User: Which surface of the target does the binder cover?

Model: The modelled site on this UPF0033 domain-containing protein from Alphaproteobacteria spans two stretches, each a loop running into a helix. One is largely hydrophobic, the other rich in polar and charged residues.

User: These are the sequences.

Target: MQKKIMNIINLSGEVCPMTFVKTRLAIEKINYGERIKVIFDSSEAEVNVPRSLKELNHKIIEINKLDQNNFYIIIEK

Starting antibody Fv: VH: QVQLQQSGPGLVKPSGTLSLTCAVSGASISGKYQWSWVRQSPGRGLEWIGGIYGGDEKVYSPSLKSRVTMSVDQPKNQFSLHLTSVTAADTAVYYCARRRSTSEYWGQGTLVTVSS VL: DIQLTQSPSSLSVSVGDRVTITCRASQAIVGFLAWYQQKPGKAPKLLLYAYSERASGVPSRFSGSGSGTDFTLTISSLQPEDFATYYCQHFLLNKFFGGGTKVEIK

Backbone model:
Amino acid sequence: MQKKIMNIINLSGEVCPMTFVKTRLAIEKINYGERIKVIFDSSEAEVNVPRSLKELNHKIIEINKLDQNNFYIIIEK
Amino acid sequence: QVQLQQSGPGLVKPSGTLSLTCAVSGASISGKYQWSWVRQSPGRGLEWIGGIYGGDEKVYSPSLKSRVTMSVDQPKNQFSLHLTSVTAADTAVYYCARRRSTSEYWGQGTLVTVSS
Amino acid sequence: DIQLTQSPSSLSVSVGDRVTITCRASQAIVGFLAWYQQKPGKAPKLLLYAYSERASGVPSRFSGSGSGTDFTLTISSLQPEDFATYYCQHFLLNKFFGGGTKVEIK
């Protein structure tokens, strides 16, 4: 069931919209069927990034908290 | 606790340069924030001029890009706006602002009048 | 460039009224949408971000919705302190503001 995560990209400390822009850039660099894990620490990003990815029809595999301040999104191209 | 204090001349001659400074207290200018300048003309809405994103990336409004620069003075913990070749159309209240996540701080605003 | 058209441009309303303000983008937007409140002589204040999320300290009577090209700010029961001008804003790298909606006492 698990597919390989090609990269883990840490965007902690990034501000919107750079959180979303850098996530999209990372998706562009992988092949179809590959996955990336992206880490964020912004409450605005926790709402905006998944919503914007869904509006662009990107496949979100998982969103989970790492701790109180950090979350990650696993995205498949 | 974060405060943005604006300074700079309120009167600029046509063809001159508009220069404003935003001094920051309660946060480091080198922190990862959206630092921006926005203006508002009398009777018009708000217009974004440009911003500094996450550290040091600068983005300017396409309509002003040829005349605008922004700079950071890290030792003084401040950032500045320079707009060249001004005309009466540049008369406005100018604001600096900082945003991260759910919070946003604004300077007090500076009315800049472009007049002979 | 994305143009944001707000409607109405002004409203005359009474305390307790439900107020609805619309923001329409010239094309489907990707990225972030925010709402700002501005009172005369003051800087704008962030009201909502991420289409519908309230900024810190914003009362629950303010709510937002929308997607694609159409976005709405709702004030469920207008209070005396809510008479102001409201702006929508979209941003990705560049930022764009709507023309504003002035909410005035009837």

Model: Numbering runs sequentially along each chain, without an antibody scheme. Residues marked VH or VL are the binder's, and all others are the target's. Every structure, and every verdict on whether binding rises, falls or holds, is computed rather than measured.

User: How does a mutant with VH p.Arg100Asn and VL p.Ala50Leu compare with the start?

Model: It underperforms in silico. Neither design settles into a reliable pose, so contacts cannot explain what these CDR-H3 and CDR-L2 replacements do.

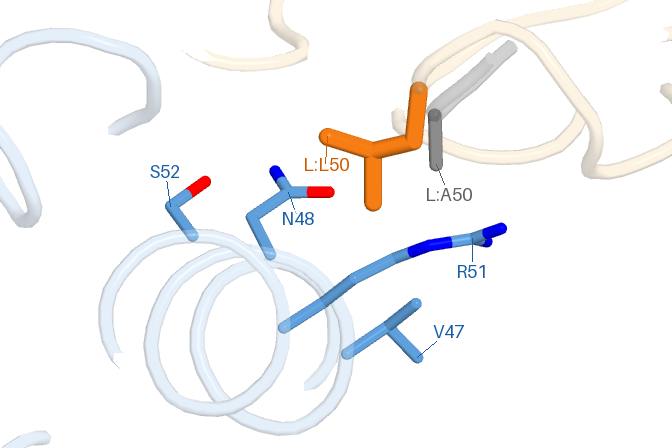
VL p.Ala50Leu near target Val47, Asn48, Arg51 and Ser52, with the old binder laid onto the new pose (old side chain gray, new orange, target blue). Throughout, dashed lines are the polar contacts of just the one model drawn; the text goes by what most predictions agree on, which may be fewer bonds.

User: What about VH p.Tyr33Ser with VH p.Ser101Pro?

Model: Predicted binding is weaker. CDR-H1 loses an aromatic ring and CDR-H3 gains a rigid proline, but the pose remains too uncertain to interpret.

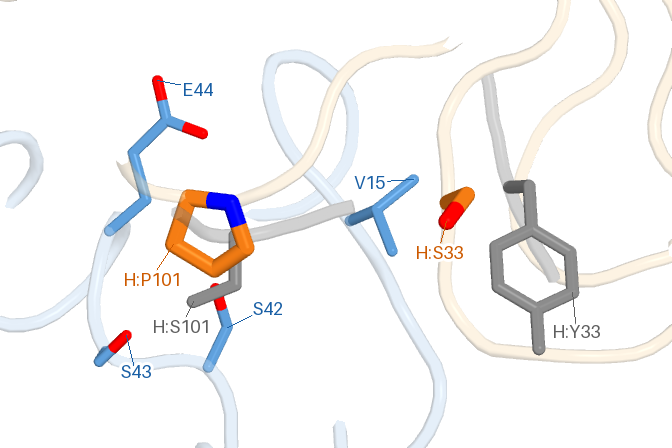
VH p.Ser101Pro and p.Tyr33Ser with target Val15, Ser42, Ser43 and Glu44.

User: And VH p.Gly54Tyr with VH p.Arg99Pro?

Model: This mutant also underperforms in silico. With bulk added to CDR-H2 and a charge removed from CDR-H3, there is still no trustworthy pose. The start remains the current lead.

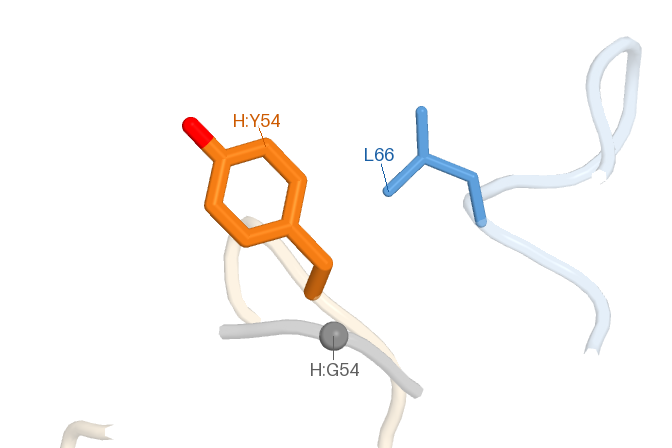
VH p.Gly54Tyr near target Leu66, with the old binder laid onto the new pose.

User: What happens with VH p.Gly54Pro and VH p.Ser101Asp?

Model: Predicted binding is far stronger, and a well-defined pose appears. VH Pro54 rests against Val15. VH Asp101 nestles against Ser42 and Ser43, hydrogen bonding to Ser42 and the backbone of Ser43 and Glu44. Its carboxylate probably caps the start of that helix, where backbone NH groups need partners. Both replacements enter the current lead and share the credit.

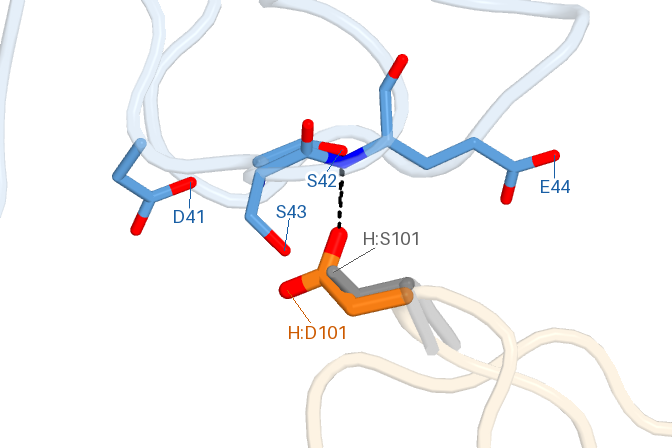
VH p.Ser101Asp with target Asp41, Ser42, Ser43 and Glu44.

User: How do VH p.Asp101Thr and VL p.Gly31His fare?

Model: They underperform badly in silico, and the pose becomes uncertain. Threonine lacks the capping carboxylate, while histidine may crowd CDR-L1, where the VL Gly31 backbone bonds to Ser52 in the current lead. Either could be responsible.

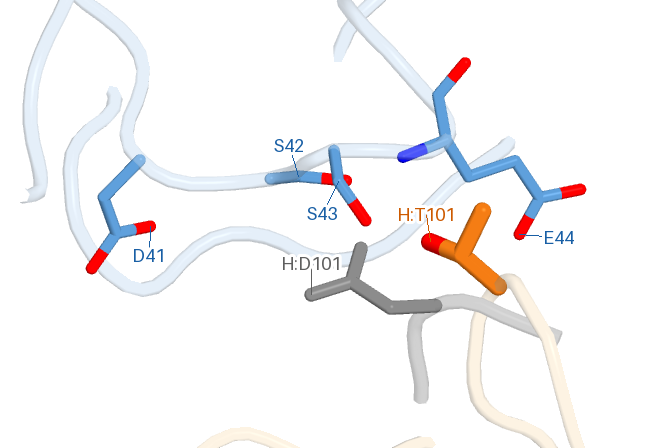
VH p.Asp101Thr laid onto the earlier pose, with target Asp41, Ser42, Ser43 and Glu44.

User: And VH p.Asp101Glu with VL p.Tyr51Phe?

Model: Predicted binding is much weaker, again without a dependable pose. Glutamate keeps the charge but may overreach the helix start. VL Tyr51, in CDR-L2, lies against Arg51 and Glu55 and hydrogen bonds to the latter, which phenylalanine's side chain cannot do.

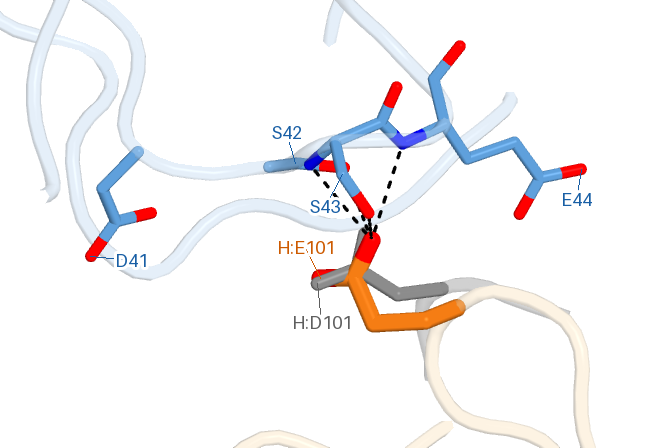
VH p.Asp101Glu with target Asp41, Ser42, Ser43 and Glu44.

User: What do VL p.Phe32Asn and VL p.Leu93Phe do?

Model: The mutant underperforms by a wide margin in silico. VL Phe32 covers Cys16, Pro17, Phe20 and Asn48, whereas asparagine reaches only Asn48. VL position 93, in CDR-L3, touches Val21 either way, so the uncovered hydrophobic patch is the likelier cause.

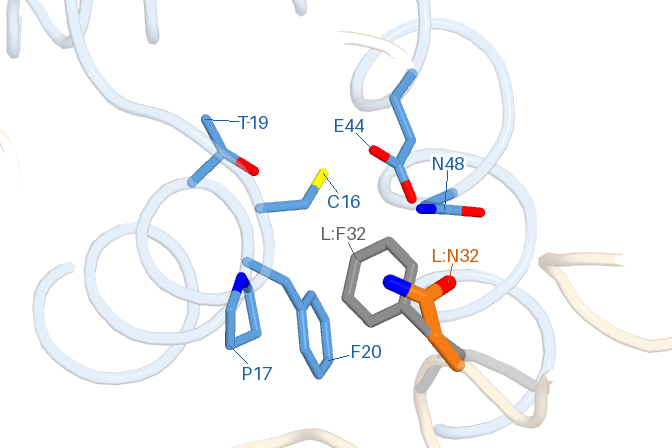
VL p.Phe32Asn with target Cys16, Pro17, Thr19, Phe20, Glu44 and Asn48.

User: How about VH p.Gln34Ile with VH p.Pro54Ser?

Model: Predicted binding is far weaker. VH Gln34 only grazes Val15 and Cys16, and isoleucine meets Val15 more firmly, but VH Ser54 gives up proline's contact there and just brushes Glu14. VH Glu57 loses its salt bridge to Lys22, and VH Arg100 its bond to the Asp41 backbone, suggesting that the loops shift.

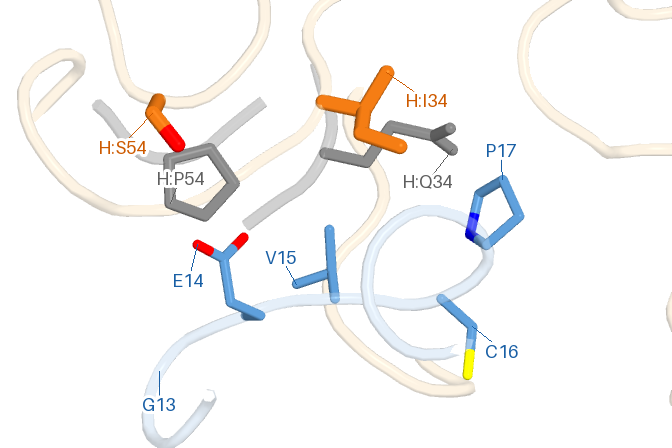
VH p.Pro54Ser and p.Gln34Ile with target Gly13, Glu14, Val15, Cys16 and Pro17.

User: And VH p.Asp101Ser with VL p.Tyr51Leu?

Model: In silico, the pair underperforms heavily. Serine hydrogen bonds to Ser43 but loses aspartate's bonds to Ser42 and the helix backbone. Leucine keeps Arg51 but lets go of Glu55. Both sites lose polar contacts, so the blame cannot be divided.

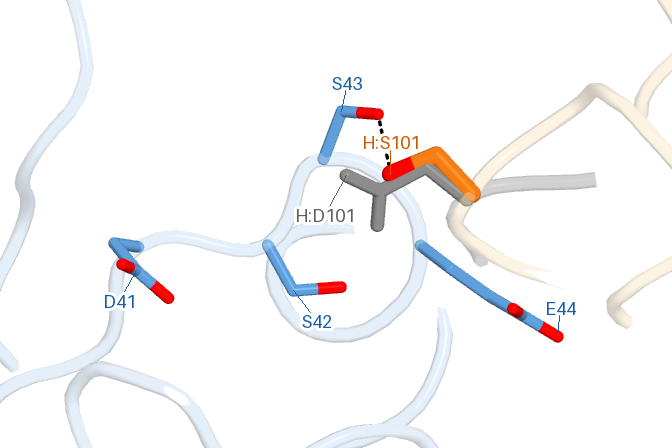
VH p.Asp101Ser with target Asp41, Ser42, Ser43 and Glu44.

User: What comes of VH p.Thr102Ala and VL p.Phe91Met?

Model: This mutant outperforms the current lead in silico, and both replacements carry forward. VH position 102 trades packing against Glu44 for a backbone hydrogen bond to it. In CDR-L3, VL Phe91 contacts Cys16 and Pro17, while methionine only skims Pro17, which VL Leu92 now meets. VH Arg100 leaves Val15 and switches its backbone partner from Asp41 to Gly13. These mixed changes do not clearly explain the gain.

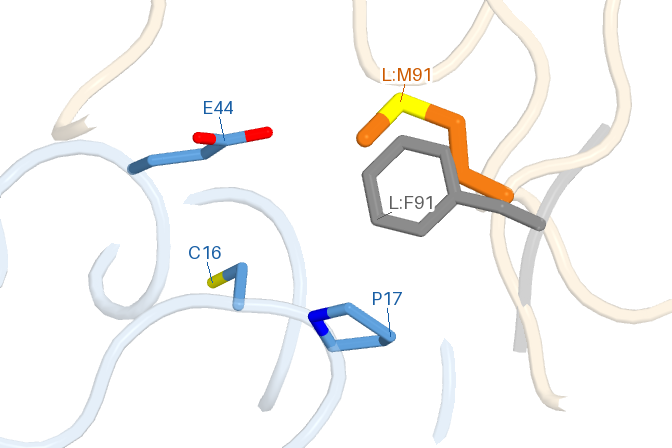
VL p.Phe91Met with target Cys16, Pro17 and Glu44.

User: What about VH p.Val59Asp with VL p.Gly31Phe?

Model: Predicted binding is much weaker. VH position 59, in CDR-H2, loses its faint touch on Met18. VL Phe31 presses against Arg51 and Glu55, but glycine's backbone bond, to Glu55 in this lead, disappears, and VL Tyr51 leaves Arg51. The added ring may displace its neighbour.

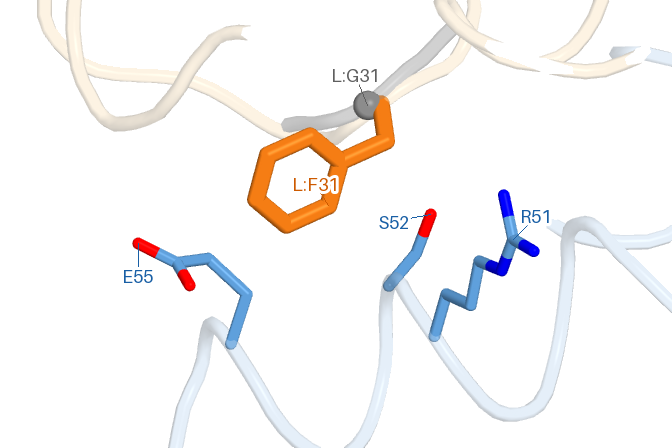
VL p.Gly31Phe with target Arg51, Ser52 and Glu55.

User: And VH p.Tyr53Leu with VL p.Ser52Tyr?

Model: They underperform sharply in silico. VH Tyr53 spans Pro17 and Met18, but leucine holds only Met18, and the VH Glu57 bridge to Lys22 breaks. VL Tyr52 keeps serine's hydrogen bond to Arg51 and adds packing there, apparently without compensating. A flat ring may suit Pro17 better than a branched chain.

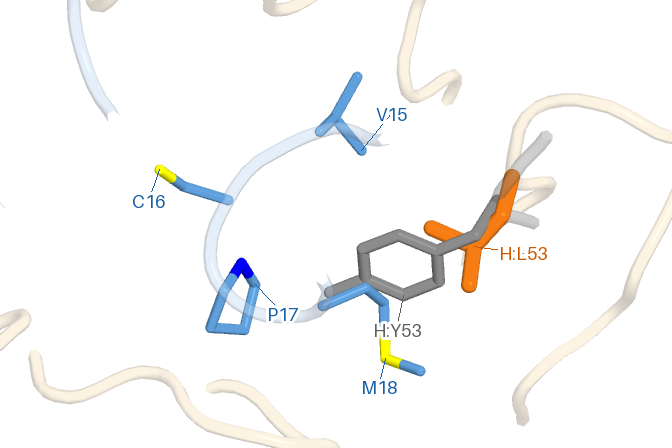
VH p.Tyr53Leu with target Val15, Cys16, Pro17 and Met18.

User: How does VH p.Arg100Ser with VL p.Phe32Asn do?

Model: Predicted binding is far weaker, and no convincing pose survives. The mutant removes both the arginine, which bonds to the Gly13 backbone and pairs with Asp41, and the ring over the hydrophobic patch. VL Asn32 also appears in an earlier large drop, so the arginine's share is unclear.

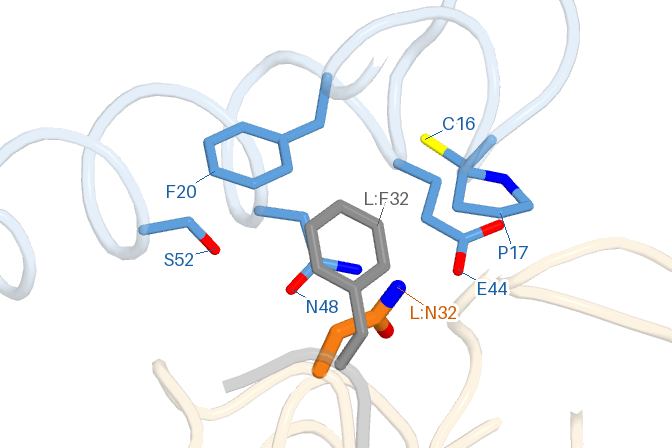
VL p.Phe32Asn laid onto the earlier pose, with target Cys16, Pro17, Phe20, Glu44, Asn48 and Ser52.

User: What happens with VL p.Gly31Asn and VL p.Met91Tyr?

Model: Predicted binding is stronger, and both join the current lead. The backbone bond from VL position 31 moves from Glu55 to Asn48. Where methionine hardly reaches Pro17, VL Tyr91 lies against Glu44 and hydrogen bonds to it, a natural pairing of hydroxyl and carboxylate. VH Asp101 adds a bond to Ser43 and VH Arg100 regains Val15, plausibly helping to offset the lost VH Ala102 bond to Glu44 and VL Glu53 salt bridge to Arg51.

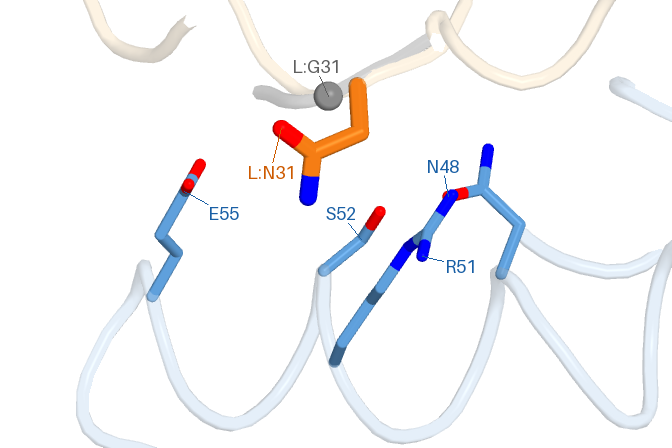
VL p.Gly31Asn with target Asn48, Arg51, Ser52 and Glu55.

User: And VL p.Ser52Trp with VL p.Leu92Val?

Model: The mutant underperforms greatly in silico. Tryptophan leans on Arg51, which serine merely grazes, but VL Ala50 loses its backbone bond to that arginine. VL Leu92 reaches Pro17 and Phe20, whereas the shorter valine only brushes Pro17, probably leaving a gap.

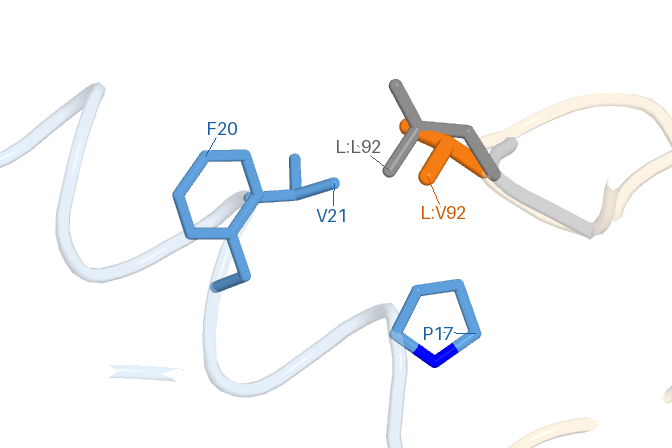
VL p.Leu92Val with target Pro17, Phe20 and Val21.

User: What about VH p.Glu57Asp with VH p.Asp101Ile?

Model: Predicted binding is much weaker, and the pose is no longer reliable. VH position 57, in CDR-H2, keeps an acid that could pair with Lys22, but isoleucine's side chain cannot hydrogen bond to Ser42, Ser43 or the helix backbone. That seems the costlier change.

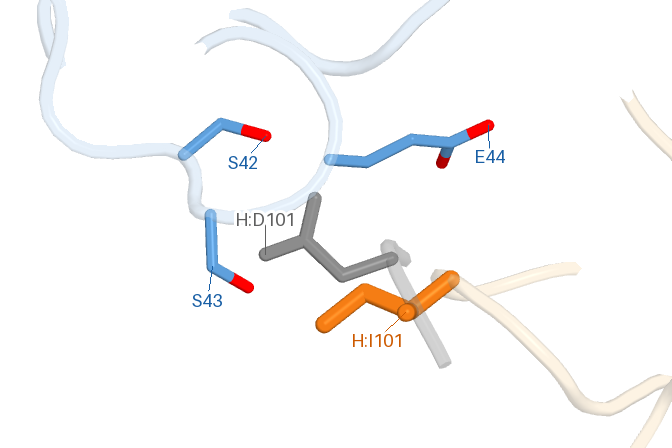
VH p.Asp101Ile with target Ser42, Ser43 and Glu44.

User: And VH p.Tyr53Trp with VH p.Glu57Asp?

Model: Predicted binding is about the same, so the current lead stays. Tryptophan keeps Pro17 and Met18, adding contact with Val15 and a bond to its backbone, without net benefit. Aspartate, like glutamate, pairs with Lys22 while sitting near the like-charged Glu14. Its tolerance here points to VH Ile101 as the previous mutant's problem.

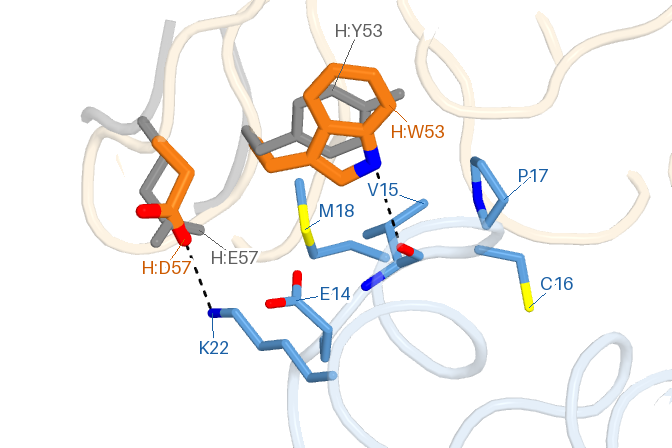
VH p.Tyr53Trp and p.Glu57Asp with target Glu14, Val15, Cys16, Pro17, Met18 and Lys22.

User: Which design is best overall?

Model: The current lead, which far outperforms the start in silico and has a confidently modelled interface. It carries VH p.Gly54Pro, p.Ser101Asp and p.Thr102Ala, with VL p.Gly31Asn and p.Phe91Tyr.

Its sequence is: VH: QVQLQQSGPGLVKPSGTLSLTCAVSGASISGKYQWSWVRQSPGRGLEWIGGIYPGDEKVYSPSLKSRVTMSVDQPKNQFSLHLTSVTAADTAVYYCARRRDASEYWGQGTLVTVSS VL: DIQLTQSPSSLSVSVGDRVTITCRASQAIVNFLAWYQQKPGKAPKLLLYAYSERASGVPSRFSGSGSGTDFTLTISSLQPEDFATYYCQHYLLNKFFGGGTKVEIK

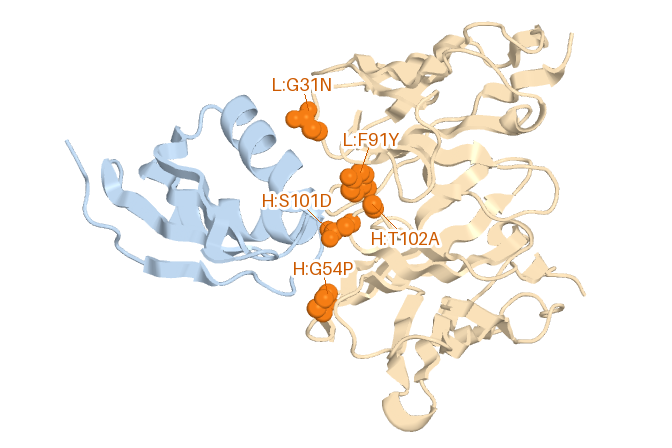
The whole final complex, target pale blue and binder pale orange, with side chains that differ from the start as orange spheres.

User: What does this target want from a binder?

Model: With replacements always paired, single positions remain inferences. The predictions favor a short carboxylate, VH Asp101, at the helix start around Ser42 to Glu44. Around it, VH Arg99 and VL Tyr91 engage Glu44, and VH Arg100 pairs with Asp41.

They also favor nonpolar cover from Val15 to Phe20: VH Pro54 on Val15, an aromatic at VH 53 over Pro17 and Met18, and VL Phe32 and Leu92 on Pro17 and Phe20. At the edges, either acid at VH 57 suits Lys22, and VL Tyr51 lies against Arg51.

They argue against replacing VH Asp101, even with glutamate, shrinking those nonpolar side chains or making them polar, and putting bulky rings at VL 31 or 52.